Biochemist: The target is a bacterial YdeI/OmpD-associated family protein: MASTNRRDKNGRLKRKPVEMTPDIKQALESAGLRADFDHRPPHQRNEYVAWVTRADHPDIRAKRLNQMLDELGKGGLYMRADDPASRK

The starting binder is a nanobody, numbered sequentially along its chain: QLQLVESGGGLVQAGGSMRLSCAASGTISGLIVGWHRQAPGKQRELVARIIRDNTNYDDSVKGRFTISRDNTKNTVYLQMNSLKVEDTAVYYCAALQIVAGRGIVLTEYWGQGTQVTVSS

Predicted structure:
């Protein structure tokens, strides 16, 4: 991604994107879900990464990572809520 | 640590069927398992994946291939129907394990592969 749009349509600063960590990147690529992730809207991508990385314990981080992968694999889900735009 | 062994490959005529097996040396429940293939001179590609009960397929095999898992036998299958010459490749089983240790540990396990040859 050579450029980010850090301002919304009204010129206000958007929330800074969270960098993808190596474990999330490896998991997406190894599961064959990188394209599924990349096709999600930016706010979903950023929130998934932030949610996984801010876990306080490795067990919680692993569970969150597995939930993200499961939702990307199923499609139609985002953080346990219906997401019609990603239905397969 | 976890070992994956593919079997069931061989020679088959176009239009035929074949079932591949991936036997694991340990528990595969909770793992993300995929079948990949590599044709001569081509990059390895994912053709099917199973995450718990969710299956996904590359467009080139959708409707012809079915991935399934038998957790009691620690085995993942790839049923391949309506085979085409283009399906000729070495097929690999791969599993992704995500575990908590001192941090997150991601381990990929790969089988040695099984040759599938589809003749016209």
């Amino acid at each position: 991604m050579a450029s980010t749009n850090r301002r919304d349509k009204n010129g206000r600063l958007k929330r800074k994107p969270v960098e993808m960590t190596p474990d999330i990147k490896q998991a997406l690529e190894s599961a064959g879900l990188r394209a599924d992730f990349d096709h999600r809207p930016p706010h979903q991508r950023n929130e998934y990464v932030a949610w996984v990385t801010r876990a306080d314990h490795p067990d919680i981080r692993a569970k969150r990572l597995n939930q993200m992968l499961d939702e990307l694999g199923k499609g139609g889900l985002y953080m346990r809520a219906d997401d019609p735009a990603s239905r397969k | 640590q976890l070992q994956l062994v593919e079997s069931g490959g061989g020679l088959v005529q176009a239009g035929g069927s074949m079932r591949l097996s991936c036997a694991a040396s340990g528990t595969i429940s909770g793992l993300i398992v995929g079948w990949h293939r590599q044709a001569p001179g081509k990059q390895r590609e994912l053709v099917a994946r199973i995450i718990r009960d969710n299956t996904n397929y590359d467009d080139s095999v959708k409707g012809r291939f079915t991935i399934s898992r038998d957790n009691t036998k620690n085995t993942v299958y790839l049923q391949m129907n309506s085979l085409k010459v283009e399906d000729t490749a070495v097929y690999y089983c791969a599993a992704l394990q995500i575990v908590a240790g001192r941090g997150i540990v991601l381990t990929e396990y790969w089988g040695q592969g099984t040759q599938v040859t589809v003749s016209s």

How does it sit on the target?

Structural biologist: All the structures and binding effects here are computed, not measured. The binder's CDR3 loop lies across the target's helices, with Leu96 and Leu106 near target Ala27, and Ile98, Ala100 and Ile104 along the stretch from target Pro58 to Leu65. In CDR2, Ile51, Arg52 and Asn54 gather around target Asp70, while Arg49 hydrogen-bonds to the target's backbone. Ile32 in CDR1 rests against target Ala31 and Leu69.

Biochemist: Is changing binder Leu106 to Ile good or bad for binding?

Structural biologist: Good, by a large predicted margin, so this variant becomes the current lead. Both side chains lie against target Asp23, Gln26 and Ala27. Elsewhere, binder Leu96 gains contact with target Ala31, and binder Ile98 gains a backbone hydrogen bond to target Asn66. Branching closer to the backbone may help seat the whole loop.

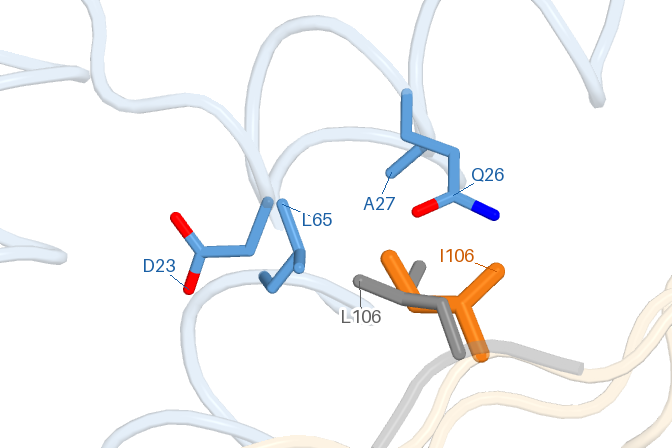
Leu106 to Ile beside target Asp23, Gln26 and Ala27, with the old side chain gray, the new one orange and target residues blue. Here and below, any dashes link polar atoms that lie close in one sampled model; the text follows the consensus of the predictions, so the two can differ.

Biochemist: What is the verdict on Leu96 to Phe: tighter, looser or the same?

Structural biologist: Looser in the prediction, so leucine stays. The ring keeps contact with target Ser30 but loses Ala31. Some contacts form elsewhere, but binder Ile32 leaves target Leu69, binder Ile51 leaves target Asp70, and binder Arg49 loses its hydrogen bond to target Gly32. The extra bulk probably shifts the fit.

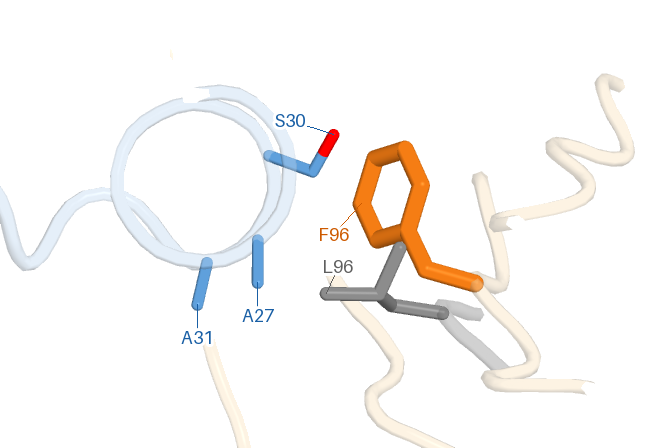
Leu96 to Phe beside target Ala27, Ser30 and Ala31.

Biochemist: Should I expect Arg52 to Ser to leave binding intact, or change it?

Structural biologist: Expect a change for the worse, so arginine stays. Its salt bridge with target Asp70 becomes a hydrogen bond. A short, neutral side chain seems a poorer partner for that carboxylate.

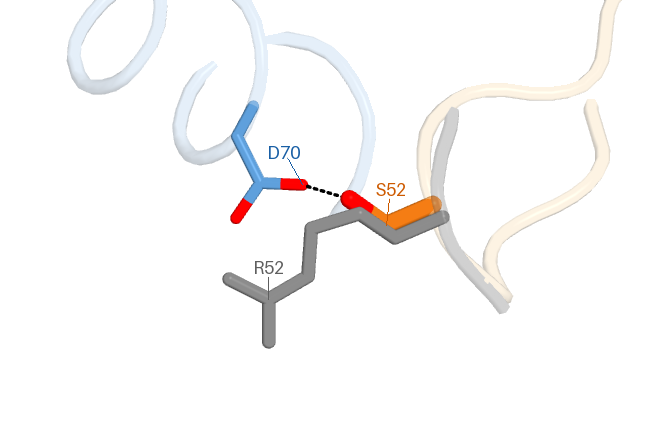
Arg52 to Ser beside target Asp70.

Biochemist: Is the effect of Ala100 to Gly on affinity positive, negative or null?

Structural biologist: Positive, as modelled, and glycine joins the current lead. Alanine rests against target Pro58 and Asp59, whereas glycine only grazes them, and binder Ile98 gains contact with target Ala62. Removing the methyl group may give CDR3 the room or flexibility to settle.

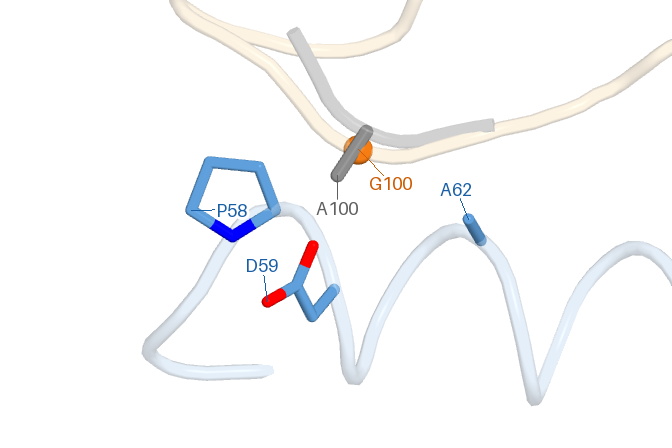
Ala100 to Gly beside target Pro58, Asp59 and Ala62.

Biochemist: Good or bad for binding: Ile98 to Phe?

Structural biologist: Very bad, by prediction, and the current lead stands. Isoleucine fits against target Ala62 and Leu65, with its backbone bond to target Asn66. The variant cannot be placed reliably, so it is only an inference that the ring is too large for this helix face.

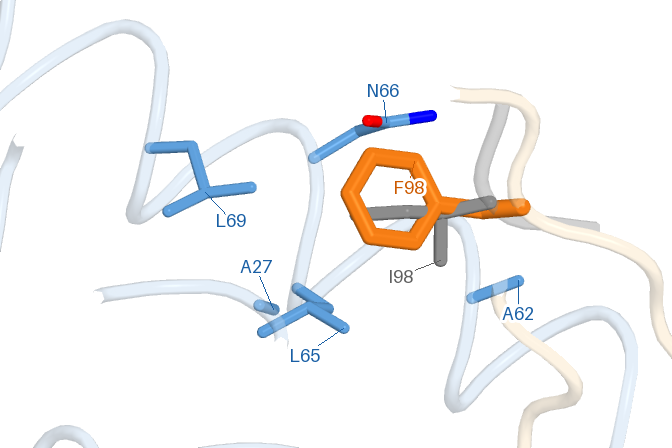
Ile98 to Phe beside target Ala62, Leu65 and Asn66.

Biochemist: Tighter, looser or the same with Arg52 to Ser plus Asn54 to Arg?

Structural biologist: Much looser, as computed, and neither is kept. Binder Arg54 retains asparagine's contact with target Lys74 and forms a salt bridge with target Asp70, while binder Ser52 has no stable partner. Moving the charge along CDR2 apparently fails to substitute for the original bridge.

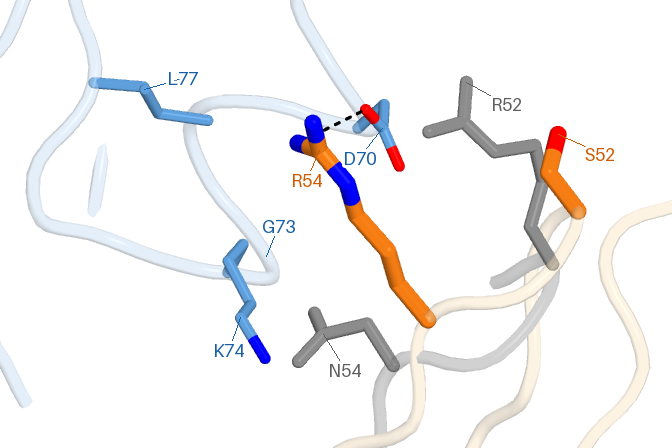
Arg52 to Ser and Asn54 to Arg beside target Asp70 and Lys74.

Biochemist: Would Arg52 to Val leave binding intact?

Structural biologist: No, predicted binding becomes far worse, so arginine stays. Valine hardly reaches target Asp70 and has no charge or side-chain hydrogen bond to offer, which probably leaves that acidic group poorly matched.

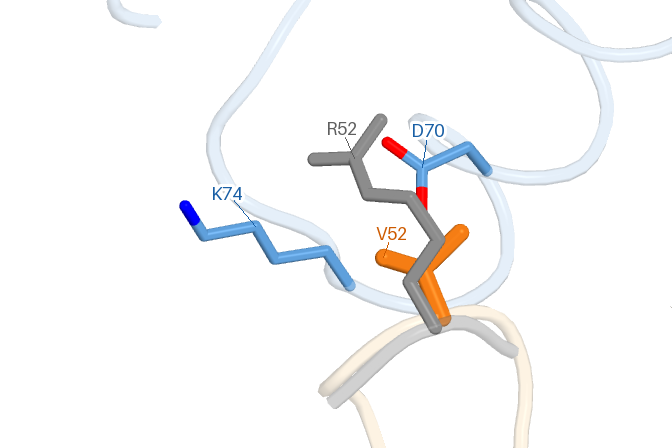
Arg52 to Val beside target Asp70 and Lys74.

Biochemist: Is the effect of Arg49 to Ser positive, negative or null?

Structural biologist: Strongly negative for predicted affinity, so it is dropped. Arginine hydrogen-bonds to the backbone of target Ala31 and Gly32 and lies against target Leu33. Serine only brushes target Ala31 and appears too short to make those bonds.

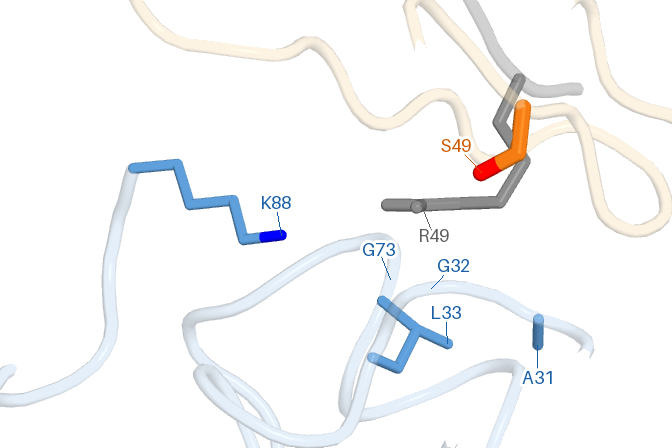
Arg49 to Ser beside target Ala31, Gly32 and Leu33.

Biochemist: Is Leu96 to Ser with Ile106 to Thr good or bad?

Structural biologist: Predicted to be very bad, so the current lead stands. The original CDR3 residues cover the target helix from Asp23 to Ala31, and the variant has no dependable placement. Smaller, polar side chains probably sacrifice hydrophobic packing, though I cannot divide the blame.

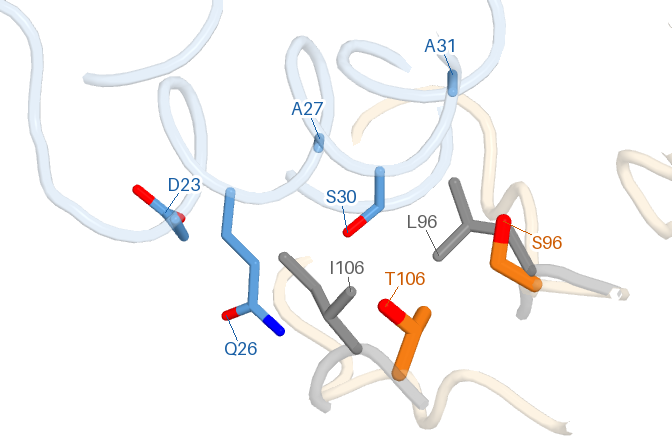
Leu96 to Ser and Ile106 to Thr, laid onto the earlier design's pose, beside target Asp23, Ala27 and Ala31.

Biochemist: What is your verdict on Asn54 to His with Val99 to Tyr?

Structural biologist: Tighter, as modelled, and both enter the current lead. Where asparagine touches target Lys74, histidine lies against target Asp70, Gly73 and Lys74 and hydrogen-bonds to that lysine's backbone. Binder position 99 only skims target Ala62 either way. The contacts point to histidine, but the pairing does not isolate it.

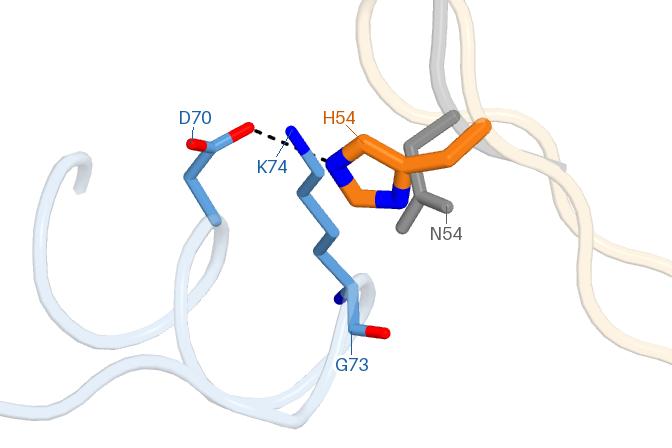
Asn54 to His beside target Asp70, Gly73 and Lys74.

Biochemist: Should I expect Arg52 to Lys with Gly100 to Leu to change binding?

Structural biologist: Expect it to be far worse, so neither is kept. No trustworthy arrangement emerges. Lysine may not reproduce arginine's bridge to target Asp70, or leucine may crowd target Pro58 and Asp59, which glycine merely skirts.

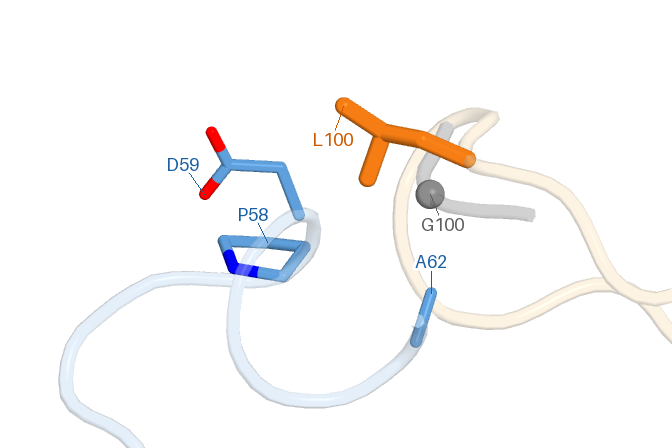
Gly100 to Leu beside target Pro58, Asp59 and Ala62.

Biochemist: Positive, negative or null: Ile51 to Met with His54 to Lys?

Structural biologist: Strongly negative, as computed, and the current lead stands. Methionine keeps contact with target Asp70 and adds Asn66, but lysine loses histidine's packing and hydrogen bond. That loss, perhaps with repulsion from target Lys74, could explain it, although methionine may contribute.

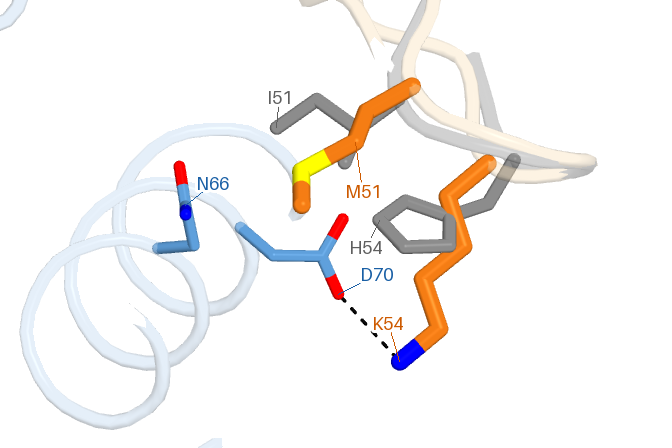
Ile51 to Met and His54 to Lys beside target Asn66 and Asp70, with the old binder laid onto the new pose.

Biochemist: Good or bad: Tyr99 to Val with Ile104 to Val?

Structural biologist: Good for predicted binding, and this becomes the current lead. Binder position 99 still only skims the target. At binder position 104, valine keeps target Arg61, gives up Asp23 and Ala62, and picks up Pro58. The smaller side chain may fit better, but the contacts do not clearly explain the gain.

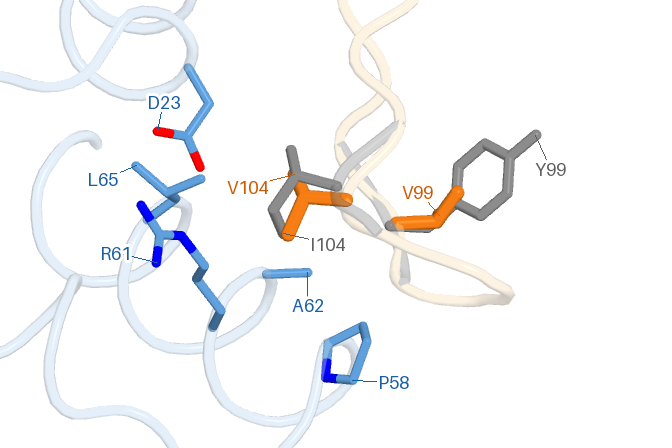
Tyr99 to Val and Ile104 to Val beside target Pro58, Arg61 and Ala62.

Biochemist: Tighter, looser or the same with His54 to Tyr and Arg102 to Ser?

Structural biologist: Looser in the prediction, so neither is kept. Tyrosine touches only target Lys74, losing the bonds histidine now makes to the backbone of target Asp70 and Lys74. Binder Asn56 also loses its bond to target Gly73. Binder position 102 stays at the fringe, near target Pro58, so the larger ring is the likelier cause.

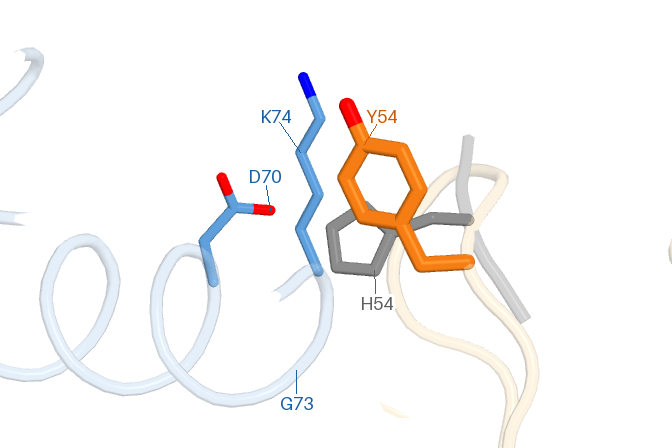
His54 to Tyr beside target Asp70, Gly73 and Lys74.

Biochemist: Would His54 to Tyr with Ile106 to Leu leave binding intact?

Structural biologist: No, it is predicted to be far worse, and the current lead stands. Tyrosine again loses histidine's hydrogen bonds. Leucine touches the same target residues as isoleucine, and binder Ile32 gains target Ala31. Still, the earlier single replacement favors isoleucine, so reversing it probably adds to the cost.

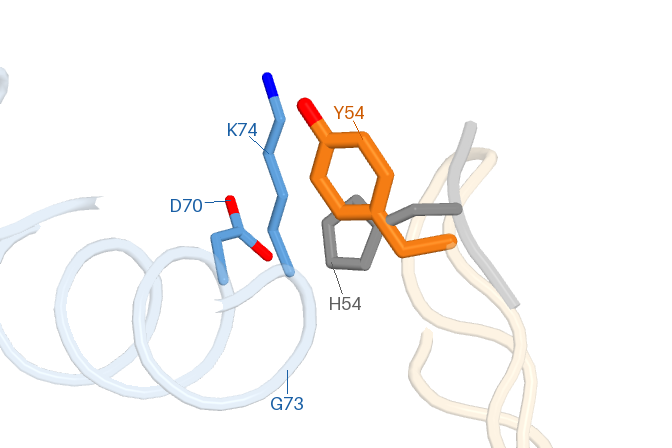
His54 to Tyr near target Asp70, Gly73 and Lys74.

Biochemist: Is Val104 to Asp with Ile106 to His positive, negative or null?

Structural biologist: Strongly negative, as modelled, and both are dropped. The variant has no reliable bound position. The original hydrophobic side chains cover target Pro58, Arg61 and the patch around Ala27, and burying charged or polar groups there is probably costly.

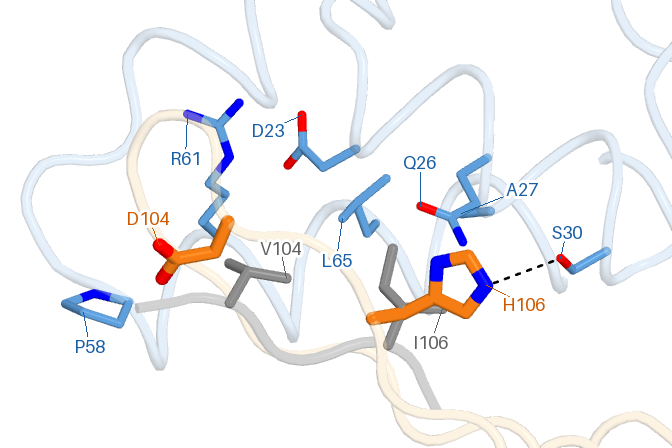
Val104 to Asp and Ile106 to His beside target Asp23, Ala27, Pro58 and Arg61.

Biochemist: Is Asn56 to Gly good or bad?

Structural biologist: Neither, by prediction, so the current lead keeps asparagine. Glycine gives up a hydrogen bond to the backbone of target Gly73 and contact with target Lys88, suggesting that these CDR2 contacts add little overall.

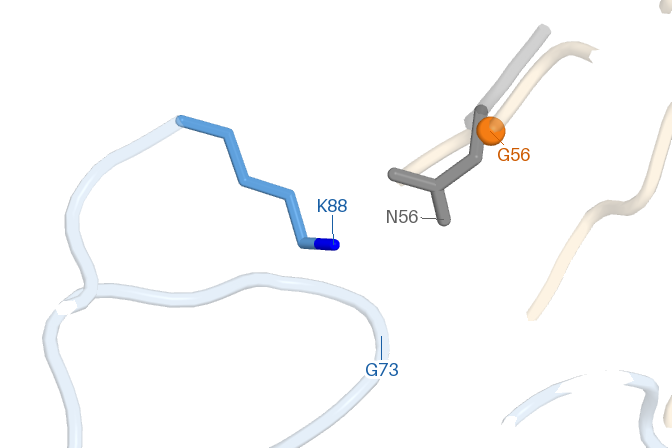
Asn56 to Gly beside target Gly73 and Lys88.

Biochemist: What is the verdict on Ile98 to Val with Gly100 to Thr?

Structural biologist: Much looser, as computed, so neither is kept. Valine still touches target Ala62, Leu65 and Asn66 but loses the backbone hydrogen bond. Threonine meets target Pro58 and hydrogen-bonds to target Asp59, and other contacts appear, including a backbone bond between binder Ile106 and target Gln26. These gains may not repay the lost bond or glycine's flexibility.

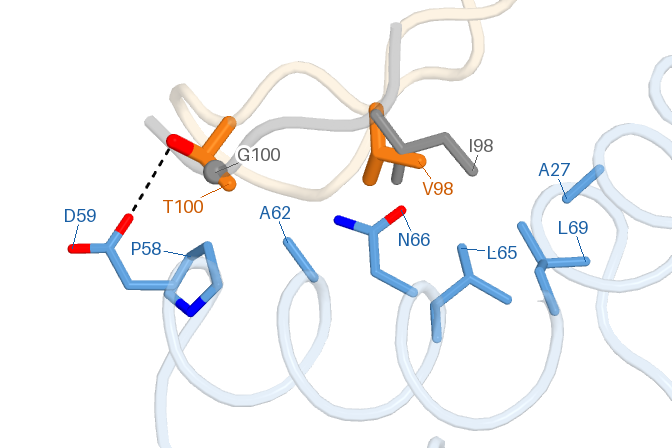
Ile98 to Val and Gly100 to Thr beside target Pro58, Asp59, Leu65 and Asn66.

Biochemist: Which design comes out best overall?

Structural biologist: The one carrying Asn54 to His, Ala100 to Gly, Ile104 to Val and Leu106 to Ile: QLQLVESGGGLVQAGGSMRLSCAASGTISGLIVGWHRQAPGKQRELVARIIRDHTNYDDSVKGRFTISRDNTKNTVYLQMNSLKVEDTAVYYCAALQIVGGRGVVITEYWGQGTQVTVSS

It is predicted to bind far better than the start, with a confidently modelled interface.

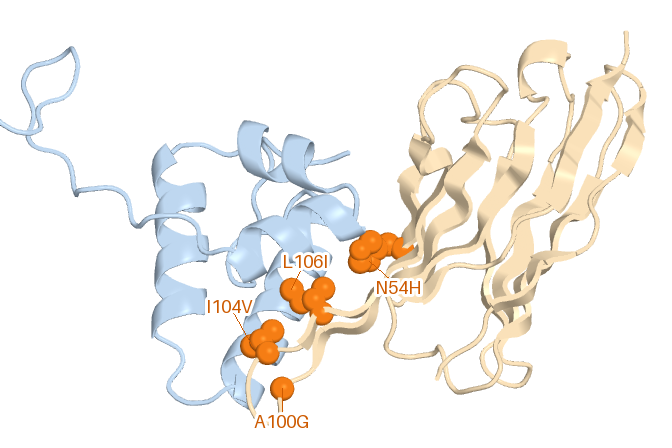
The final complex, with the target pale blue, the binder pale orange and side chains that differ from the start as orange spheres.

Biochemist: So what does this target want from a binder?

Structural biologist: In CDR2, the predictions favor Arg49 reaching the backbone of target Ala31 and Gly32, and Arg52 pairing with target Asp70. They also favor binder His54 beside target Lys74, though that rests on paired replacements. Binder Asn56 appears dispensable.

In CDR3, they favor aliphatic side chains sized to the target's helices: Leu96, Ile98, Ile106 and, less certainly, Val104, with a flexible glycine at 100. They disfavor short, neutral substitutes for either CDR2 arginine, phenylalanine at binder position 96 or 98, and, judging from paired replacements, polar groups on CDR3's hydrophobic face or added bulk at position 100.